Nanobody substitutions against a Maricaulis STAS/SEC14 domain-containing protein

Target, the STAS/SEC14 domain-containing protein from Maricaulis: MPVILEAGSPASLLLVRFSGTLAPDGAAEDLARISEESAGYSALLADWREAEIALSTIEFMSLTDDWFRMPAARLKAAHIFHAERHKDQAMLFQTKGFLVGGQFRVFSEYGEARSWLDAWTGPRA

Starting nanobody, numbered sequentially along its chain: QVQLQESGGGLVQAGESLRLSCAASGGTSGIKAMGWFRQAPGKEREFVASIKWSDGITYAMDFVKGRFTISRDNSKNTLYLQMNSLKPEDTAVYYCAALVLRNPGNLASAEIYWGQGTQVTVSS

In silico complex, binder last:
């Protein structure tokens, strides 16, 4: 699956953009790569809106569990899901992250996600 | 809008027990999960335990398993934390948190509400 990783503005922000299909046979490796790349960053913005999530509910829950065990999940993070296509996945992800104490928020709009991250990473958090 | 009020904190000796309560009021119909966090002086806030509101499934950190039990009373919209065998390392301000879906039809409408915290002090 194409996952585009780049430094944001500020450079301490990792931008992650998912494009194409997230399938069971590659999803965990994609997330592991993101976690490895995150080591030099203090915040993460992950945009899922263009992804086609081709995972069953059980498969997506398992992937979410794996993510929250990774070091990257301790970063302050905004995750952007498509409001209609990803409604169930976003709810599962948000609920699991809350239940395990993750430092993140879920959004459906880039502007809201970015505003929240900028406020969080401002002079005082 | 959900409001959370913690109670039950205090000063206790090591080995003793406390029960914390968190009463939720306001727009509570959208609560999806609730949990306990704690913050010791000079440390970051850390997760303690949580409960999924729909089915009561719980999660807890290893450092509290066997000693702390999270529970709820749906009829009172109240979250509890029973803390047994307390140690000085458990000294912290304990915060209640709730994950609430505020507006149907907008996925980003889920919010986390925090209580004001209740102090737990465990002396040796």
């Amino acid at each position: 699956m194409p996952v585009i990783l780049e430094a944001g503005s500020p450079a301490s922000l990792l931008l992650v953009r998912f494009s194409g299909t997230l399938a069971p046979d590659g999803a965990a490796e994609d997330l592991a790569r993101i976690s490895e790349e995150s080591a030099g960053y203090s915040a993460l913005l992950a945009d899922w809106r263009e992804a086609e999530i081709a995972l069953s509910t059980i498969e997506f829950m398992s992937l979410t569990d794996d993510w929250f065990r990774m070091p990257a999940a301790r970063l302050k993070a905004a995750h952007i899901f498509h409001a209609e296509r990803h409604k169930d996945q976003a709810m599962l992800f948000q609920t699991k992250g809350f239940l395990v104490g993750g430092q993140f928020r879920v959004f459906s709009e880039y502007g809201e996600a970015r505003s929240w991250l900028d406020a969080w990473t401002g002079p005082r958090a | 809008q959900v409001q959370l009020q913690e109670s039950g904190g205090g000063l206790v000796q090591a080995g003793e027990s406390l029960r914390l309560s968190c009463a939720a009021s306001g727009g509570t119909s959208g609560i999806k999960a609730m949990g306990w966090f704690r913050q010791a002086p000079g440390k970051e806030r850390e997760f303690v335990a949580s409960i999924k509101w729909s089915d009561g499934i719980t999660y807890a950190m290893d450092f509290v398993k066997g000693r702390f039990t999270i529970s709820r009373d749906n009829s009172k919209n109240t979250l509890y934390l029973q803390m047994n065998s307390l140690k000085p390392e458990d000294t912290a301000v304990y915060y209640c948190a709730a994950l609430v879906l505020r507006n149907p039809g907008n996925l980003a409408s889920a919010e986390i509400y925090w209580g004001q915290g209740t102090q737990v002090t465990v002396s040796s």

All structures and binding effects described here are computed predictions, not experimental findings.

Step 1. Binder Y59, in CDR2, rests against L99 in a target helix. How does Y59H compare with the starting design, which serves as the reference? Prediction: The substitution is predicted to diminish binding, and the reference stays. The variant cannot be placed reliably on the target. Histidine's smaller, more polar ring probably covers the leucine less well.

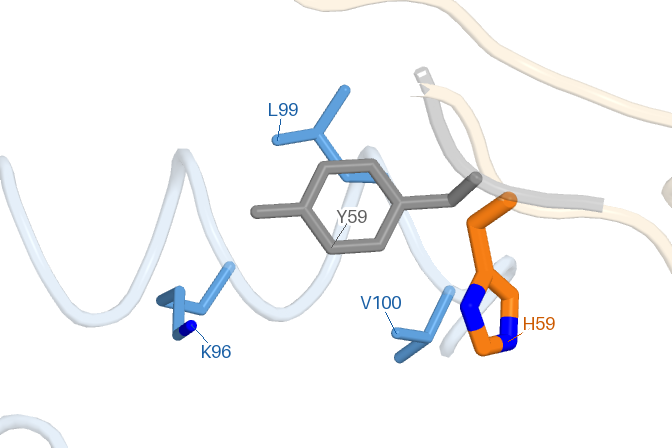
Y59H beside target K96, L99 and V100, with the old side chain gray, the new one orange and target residues blue. Dashes in these pictures mark polar contacts in a single prediction; the text goes by what most predictions agree on, which may be fewer bonds.

Step 2. The binder has its own L99, in CDR3, which lies against the target's helical Q94, T95 and F98. What does L99F do? Prediction: It is predicted to destabilize the complex and is not kept. No dependable binding arrangement emerges. Phenylalanine is also hydrophobic, so the site may depend on leucine's particular shape.

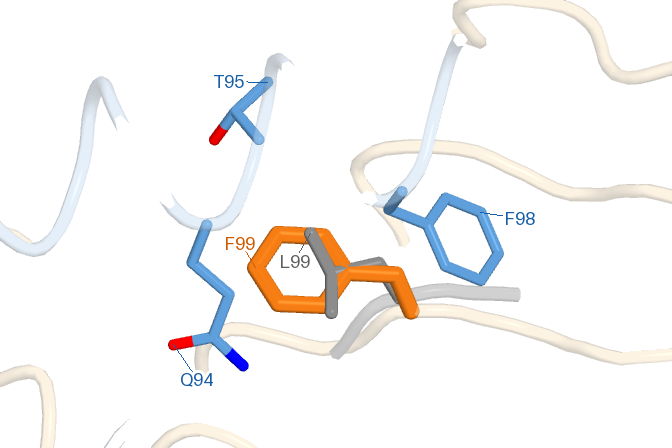
Binder L99F with target Q94, T95 and F98.

Step 3. Binder S50, in CDR2, touches target L99 and hydrogen-bonds to its backbone. How does S50W fare? Prediction: This variant is a poorer predicted binder and is dropped. Its position on the target is uncertain. Serine can make its bond in very little space, whereas a larger side chain probably loses that geometry and crowds the helix.

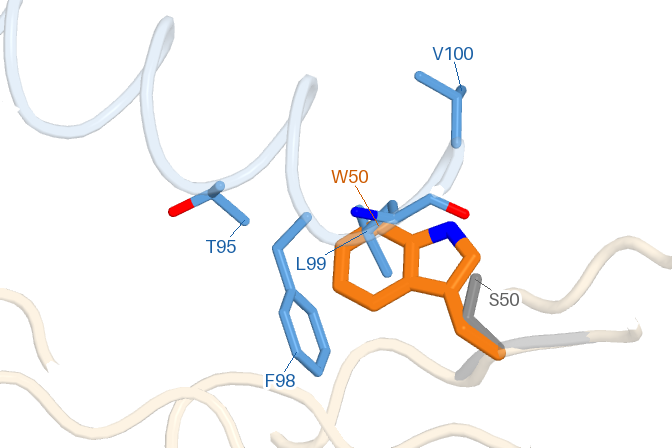
S50W overlaid on the reference pose, with target T95, F98, L99 and V100.

Step 4. Binder M34, in CDR1, only grazes target F98. What follows from M34F? Prediction: The variant comes out behind in the prediction, so methionine remains. The model finds no convincing complex, which so marginal a contact does not explain. This residue usually points into a nanobody's core, where a rigid ring might disturb neighbors that face the target.

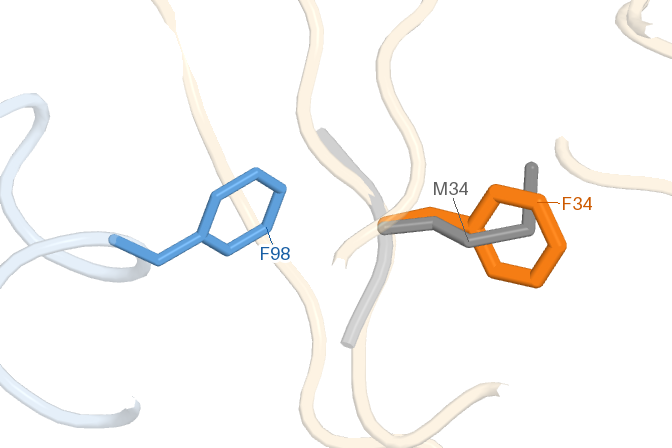
M34F overlaid on the reference pose, with target F98.

Step 5. Binder G35, also in CDR1, makes only a faint contact with target F98. What is the effect of G35L? Prediction: It is predicted to be deleterious and is discarded. No well-defined binding mode results. Having no side chain, glycine may leave room for the target's ring, and leucine would intrude on that space.

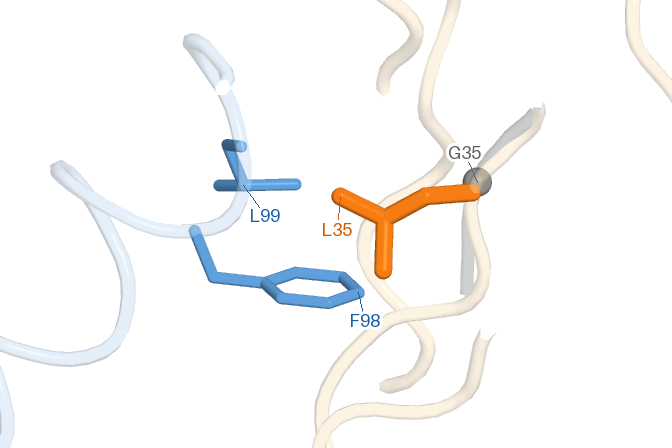
G35L overlaid on the reference pose, with target F98 and L99.

Step 6. Binder A33, in CDR1, sits against both F98 and L99 of the target. How does A33R compare with the reference? Prediction: Binding is predicted to diminish, and alanine is retained. The variant's placement is unreliable. A spot that suits a methyl group probably has little room for a long side chain, and the hydrophobic neighbors offer nothing to a charge.

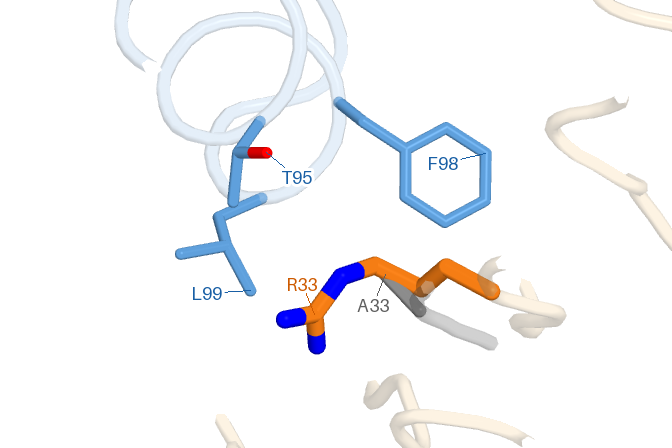
A33R with target T95, F98 and L99.

Step 7. Binder L99 still contacts target Q94, T95 and F98. What happens with L99V? Prediction: The substitution is predicted to destabilize the complex, leaving the reference unchanged. The model cannot settle on how the two proteins meet. Valine is shorter and branches nearer the backbone. With both a larger and a smaller hydrophobic residue disfavored, a requirement for shape looks more likely.

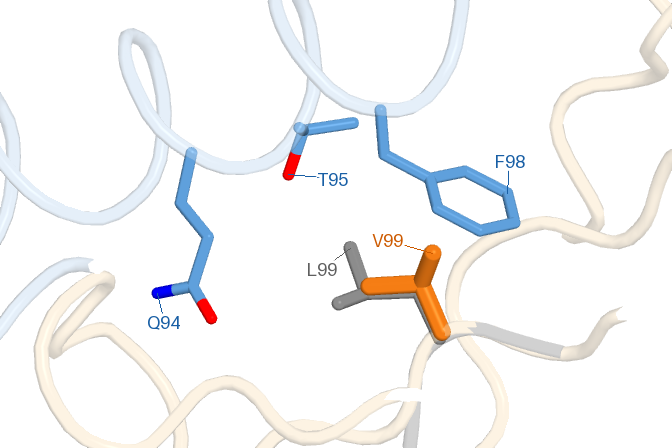
Binder L99V overlaid on the reference pose, with target Q94, T95 and F98.

Step 8. Binder L107, in CDR3, touches K87 and A90 on the target helix. What does L107Y do? Prediction: It is predicted to boost binding, and the variant becomes the reference. Tyrosine keeps those contacts, extends to target F81, A83, M91, V106 and S108, and hydrogen-bonds to the backbone of target F81 and H82. The aromatic ring appears to fill a pocket between helix and strands that leucine only begins to occupy.

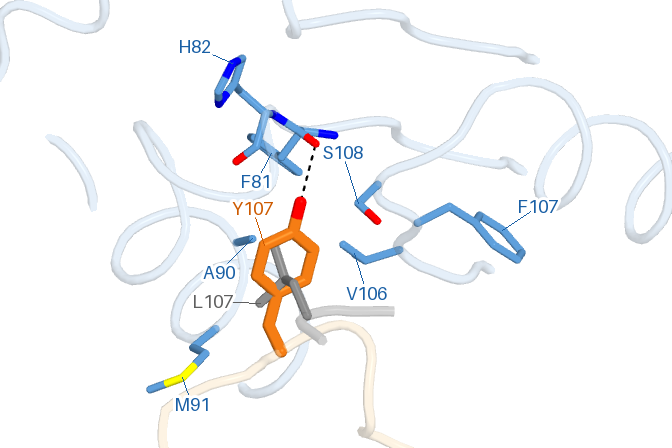
Binder L107Y with target F81, H82, A90, M91, V106, F107 and S108.

Step 9. Binder K52, in CDR2, lies against target L99. How does the charge reversal K52D fare? Prediction: The variant comes out ahead in the prediction and is the new reference. Aspartate touches the same leucine, so the contacts do not explain the gain. Longer-range electrostatics or an effect on the CDR2 loop could contribute, but both are conjecture.

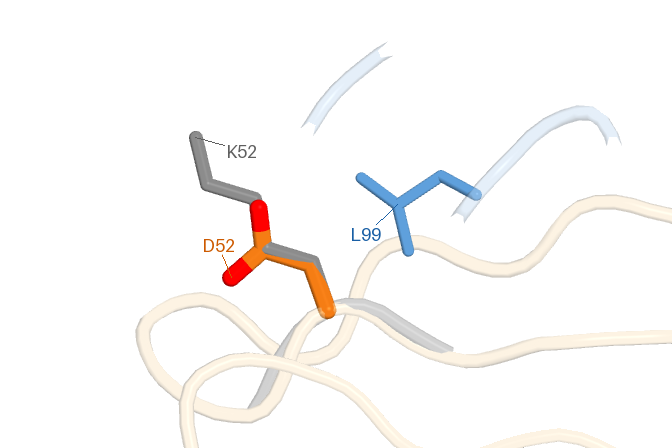
K52D with target L99.

Step 10. Binder S50 contributes a contact with target L99 and a hydrogen bond to its backbone. What is the effect of S50N? Prediction: It is predicted to be strongly deleterious, and serine stays. No trustworthy model of the complex results. Asparagine can form hydrogen bonds, but its amide is bulkier and reaches farther than serine's hydroxyl. Together with S50W, this suggests a tight space in which polarity alone is insufficient.

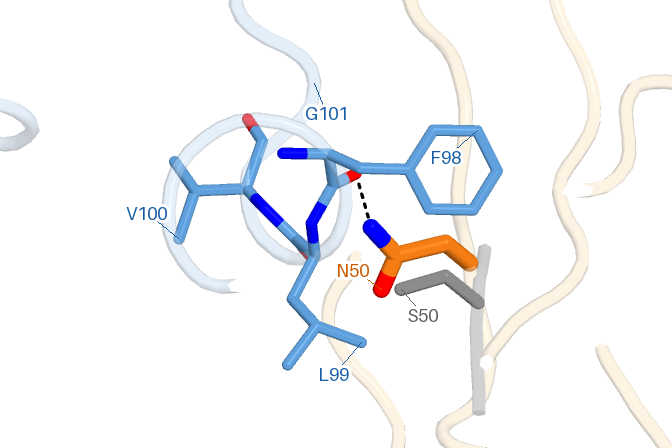
S50N with target F98, L99, V100 and G101.

Step 11. Binder K32, in CDR1, has no consistent contact with the target. What follows from K32I? Prediction: The variant is a better predicted binder and takes over as the reference. I32 meets target T95, while binder L99 loses its contact with that residue. Binder Y107 also gains a hydrogen bond to the backbone of target F107. A compact hydrophobic side chain probably suits the threonine's methyl group better than a mobile lysine, though the shifts elsewhere may contribute.

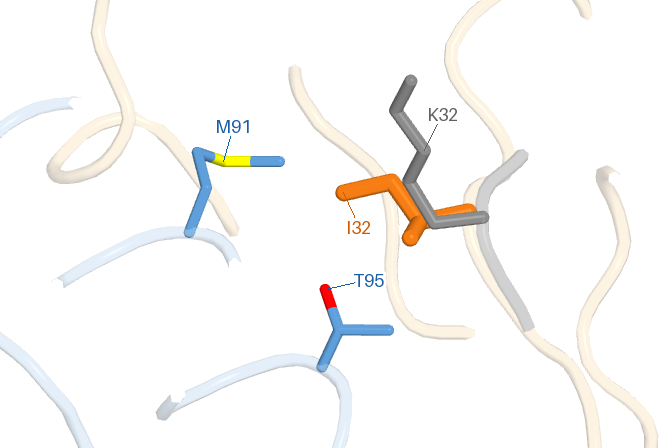
K32I with target M91 and T95.

Step 12. Binder Y107 now contacts target F81, H82, A83, K87, A90, M91, V106, F107 and S108. It hydrogen-bonds to the backbone of target F81, H82 and F107, and its own backbone bonds to target Q94. How does Y107L compare? Prediction: The reversion is predicted to diminish binding sharply, so tyrosine is retained. Leucine touches only target K87, and binder I32 loses its contact with target T95. The ring seems to anchor CDR3, and the substitutions at binder positions 32 and 52 do not make up for its absence.

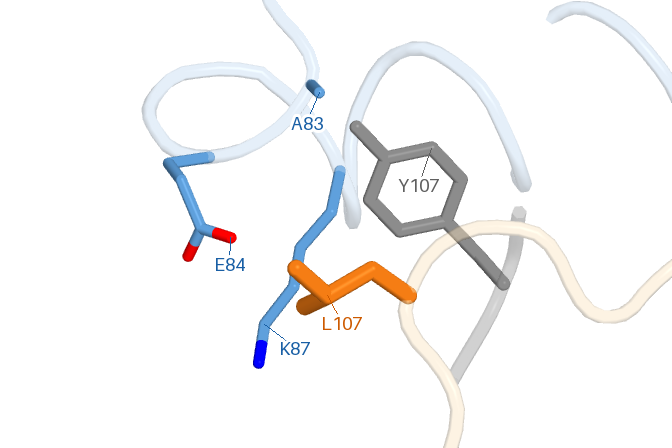
Binder Y107L with target A83, E84 and K87, the reference binder overlaid on the new pose.

Step 13. In the current reference, binder L99 rests against target F98. What does its isomer do in L99I? Prediction: The variant falls far behind in the prediction and is not carried forward. Its binding position is unresolved. Isoleucine matches leucine in size and is similarly hydrophobic, so the placement of the branch is the likely issue, either against the target or within CDR3.

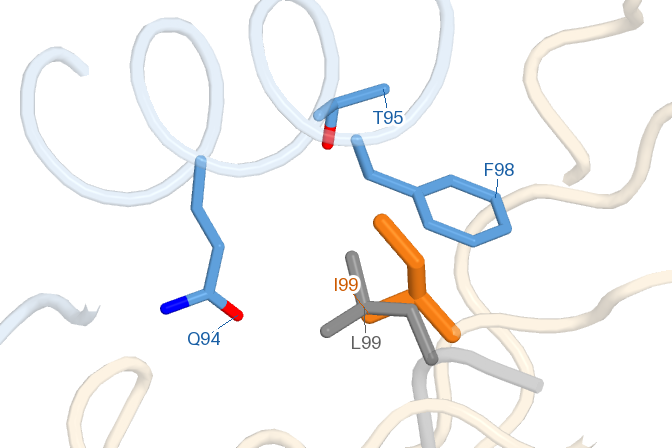
Binder L99I with target Q94, T95 and F98.

Step 14. Binder Y107 occupies the target pocket and hydrogen-bonds to the backbone of target F81, H82 and F107. Binder A110, also in CDR3, just brushes target Q94 and R105. How does Y107F/A110V fare? Prediction: The pair is predicted to stabilize the complex, and both substitutions enter the reference. Binder F107 keeps nearly all the ring contacts and its backbone bond to target Q94, but lacks the hydroxyl's hydrogen bonds. V110 lies against target M91 and Q94. The hydroxyl thus appears dispensable in this combination, and valine may add useful hydrophobic contact. Neither substitution is tested alone, so neither can take the credit.

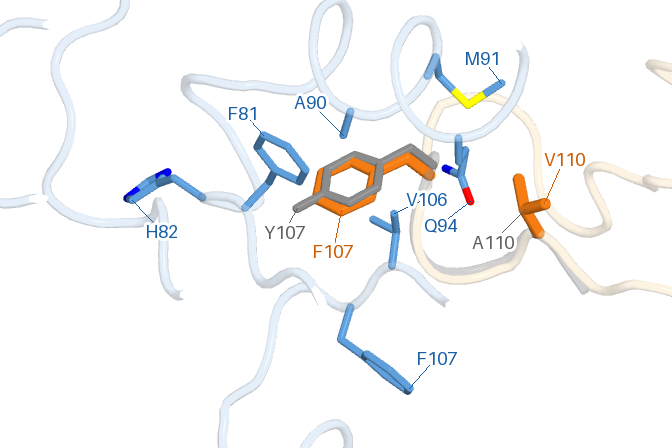
Binder Y107F/A110V with target F81, H82, A90, M91, Q94, V106 and F107.

Step 15. Binder A33 remains in contact with target F98 and L99. What happens with A33Y? Prediction: It is predicted to destabilize the complex severely, and the reference stands. The variant has no reliable placement on the target. Since an uncharged ring is disfavored along with arginine, limited room is the simplest explanation for both.

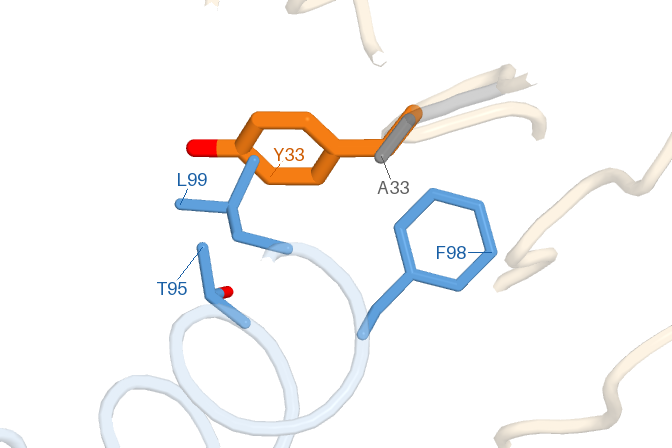
A33Y with target T95, F98 and L99.

Step 16. Binder F107 contacts target F81, H82, A83, K87, A90, M91, V106 and S108, and its backbone bonds to target Q94. What is the effect of F107Q? Prediction: The variant is a much poorer predicted binder, so phenylalanine stays. Glutamine makes no lasting contact with the target, although binder L99 gains one with target Q94. A flexible, polar side chain probably cannot replace the broad, flat surface that phenylalanine or tyrosine brings to this pocket.

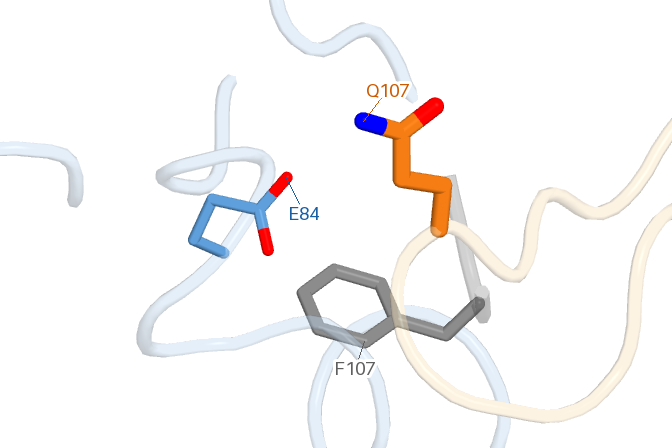
Binder F107Q with target E84, the reference binder overlaid on the new pose.

The best design overall is the reference from step 14, carrying K32I/K52D/L107F/A110V relative to the start. It is a far better predicted binder than the starting nanobody, and its interface is modelled with confidence.

Final sequence: QVQLQESGGGLVQAGESLRLSCAASGGTSGIIAMGWFRQAPGKEREFVASIDWSDGITYAMDFVKGRFTISRDNSKNTLYLQMNSLKPEDTAVYYCAALVLRNPGNFASVEIYWGQGTQVTVSS

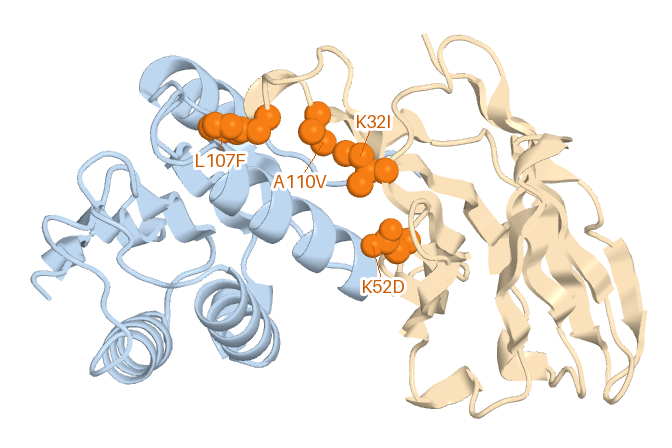
The final complex, with the target pale blue, the binder pale orange and side chains that differ from the start shown as orange spheres.

The predictions favor a binder that holds two parts of this target. One is the helix end at target F98, L99, V100 and G101. Binder A33, A97, L99 and I112 surround target F98, while binder A33, F47, S50, D52 and Y59 meet target L99, and framework F37 and F47 cover target G101. Here the predictions favor small residues at binder positions 33, 35 and 50, with serine supplying the hydrogen bond to the target backbone. They also favor leucine specifically at 99, tyrosine over histidine at 59, and methionine over phenylalanine at 34. Aspartate is preferred to lysine at 52, for reasons the contacts leave open.

The other part is the pocket around target F81, A90, M91 and V106, where the predictions favor an aromatic ring at binder position 107. Along the adjoining helix, isoleucine at binder position 32 is favored against target T95, and binder L101 and V110 cover target M91, although valine is supported only together with binder F107. Binder E111 forms a salt bridge with target R105 in the final model, but its contribution is untested. The changes to avoid, by these predictions, are added bulk around target F98 and L99, hydrophobic stand-ins for binder L99, and leucine or glutamine in place of the ring at binder position 107.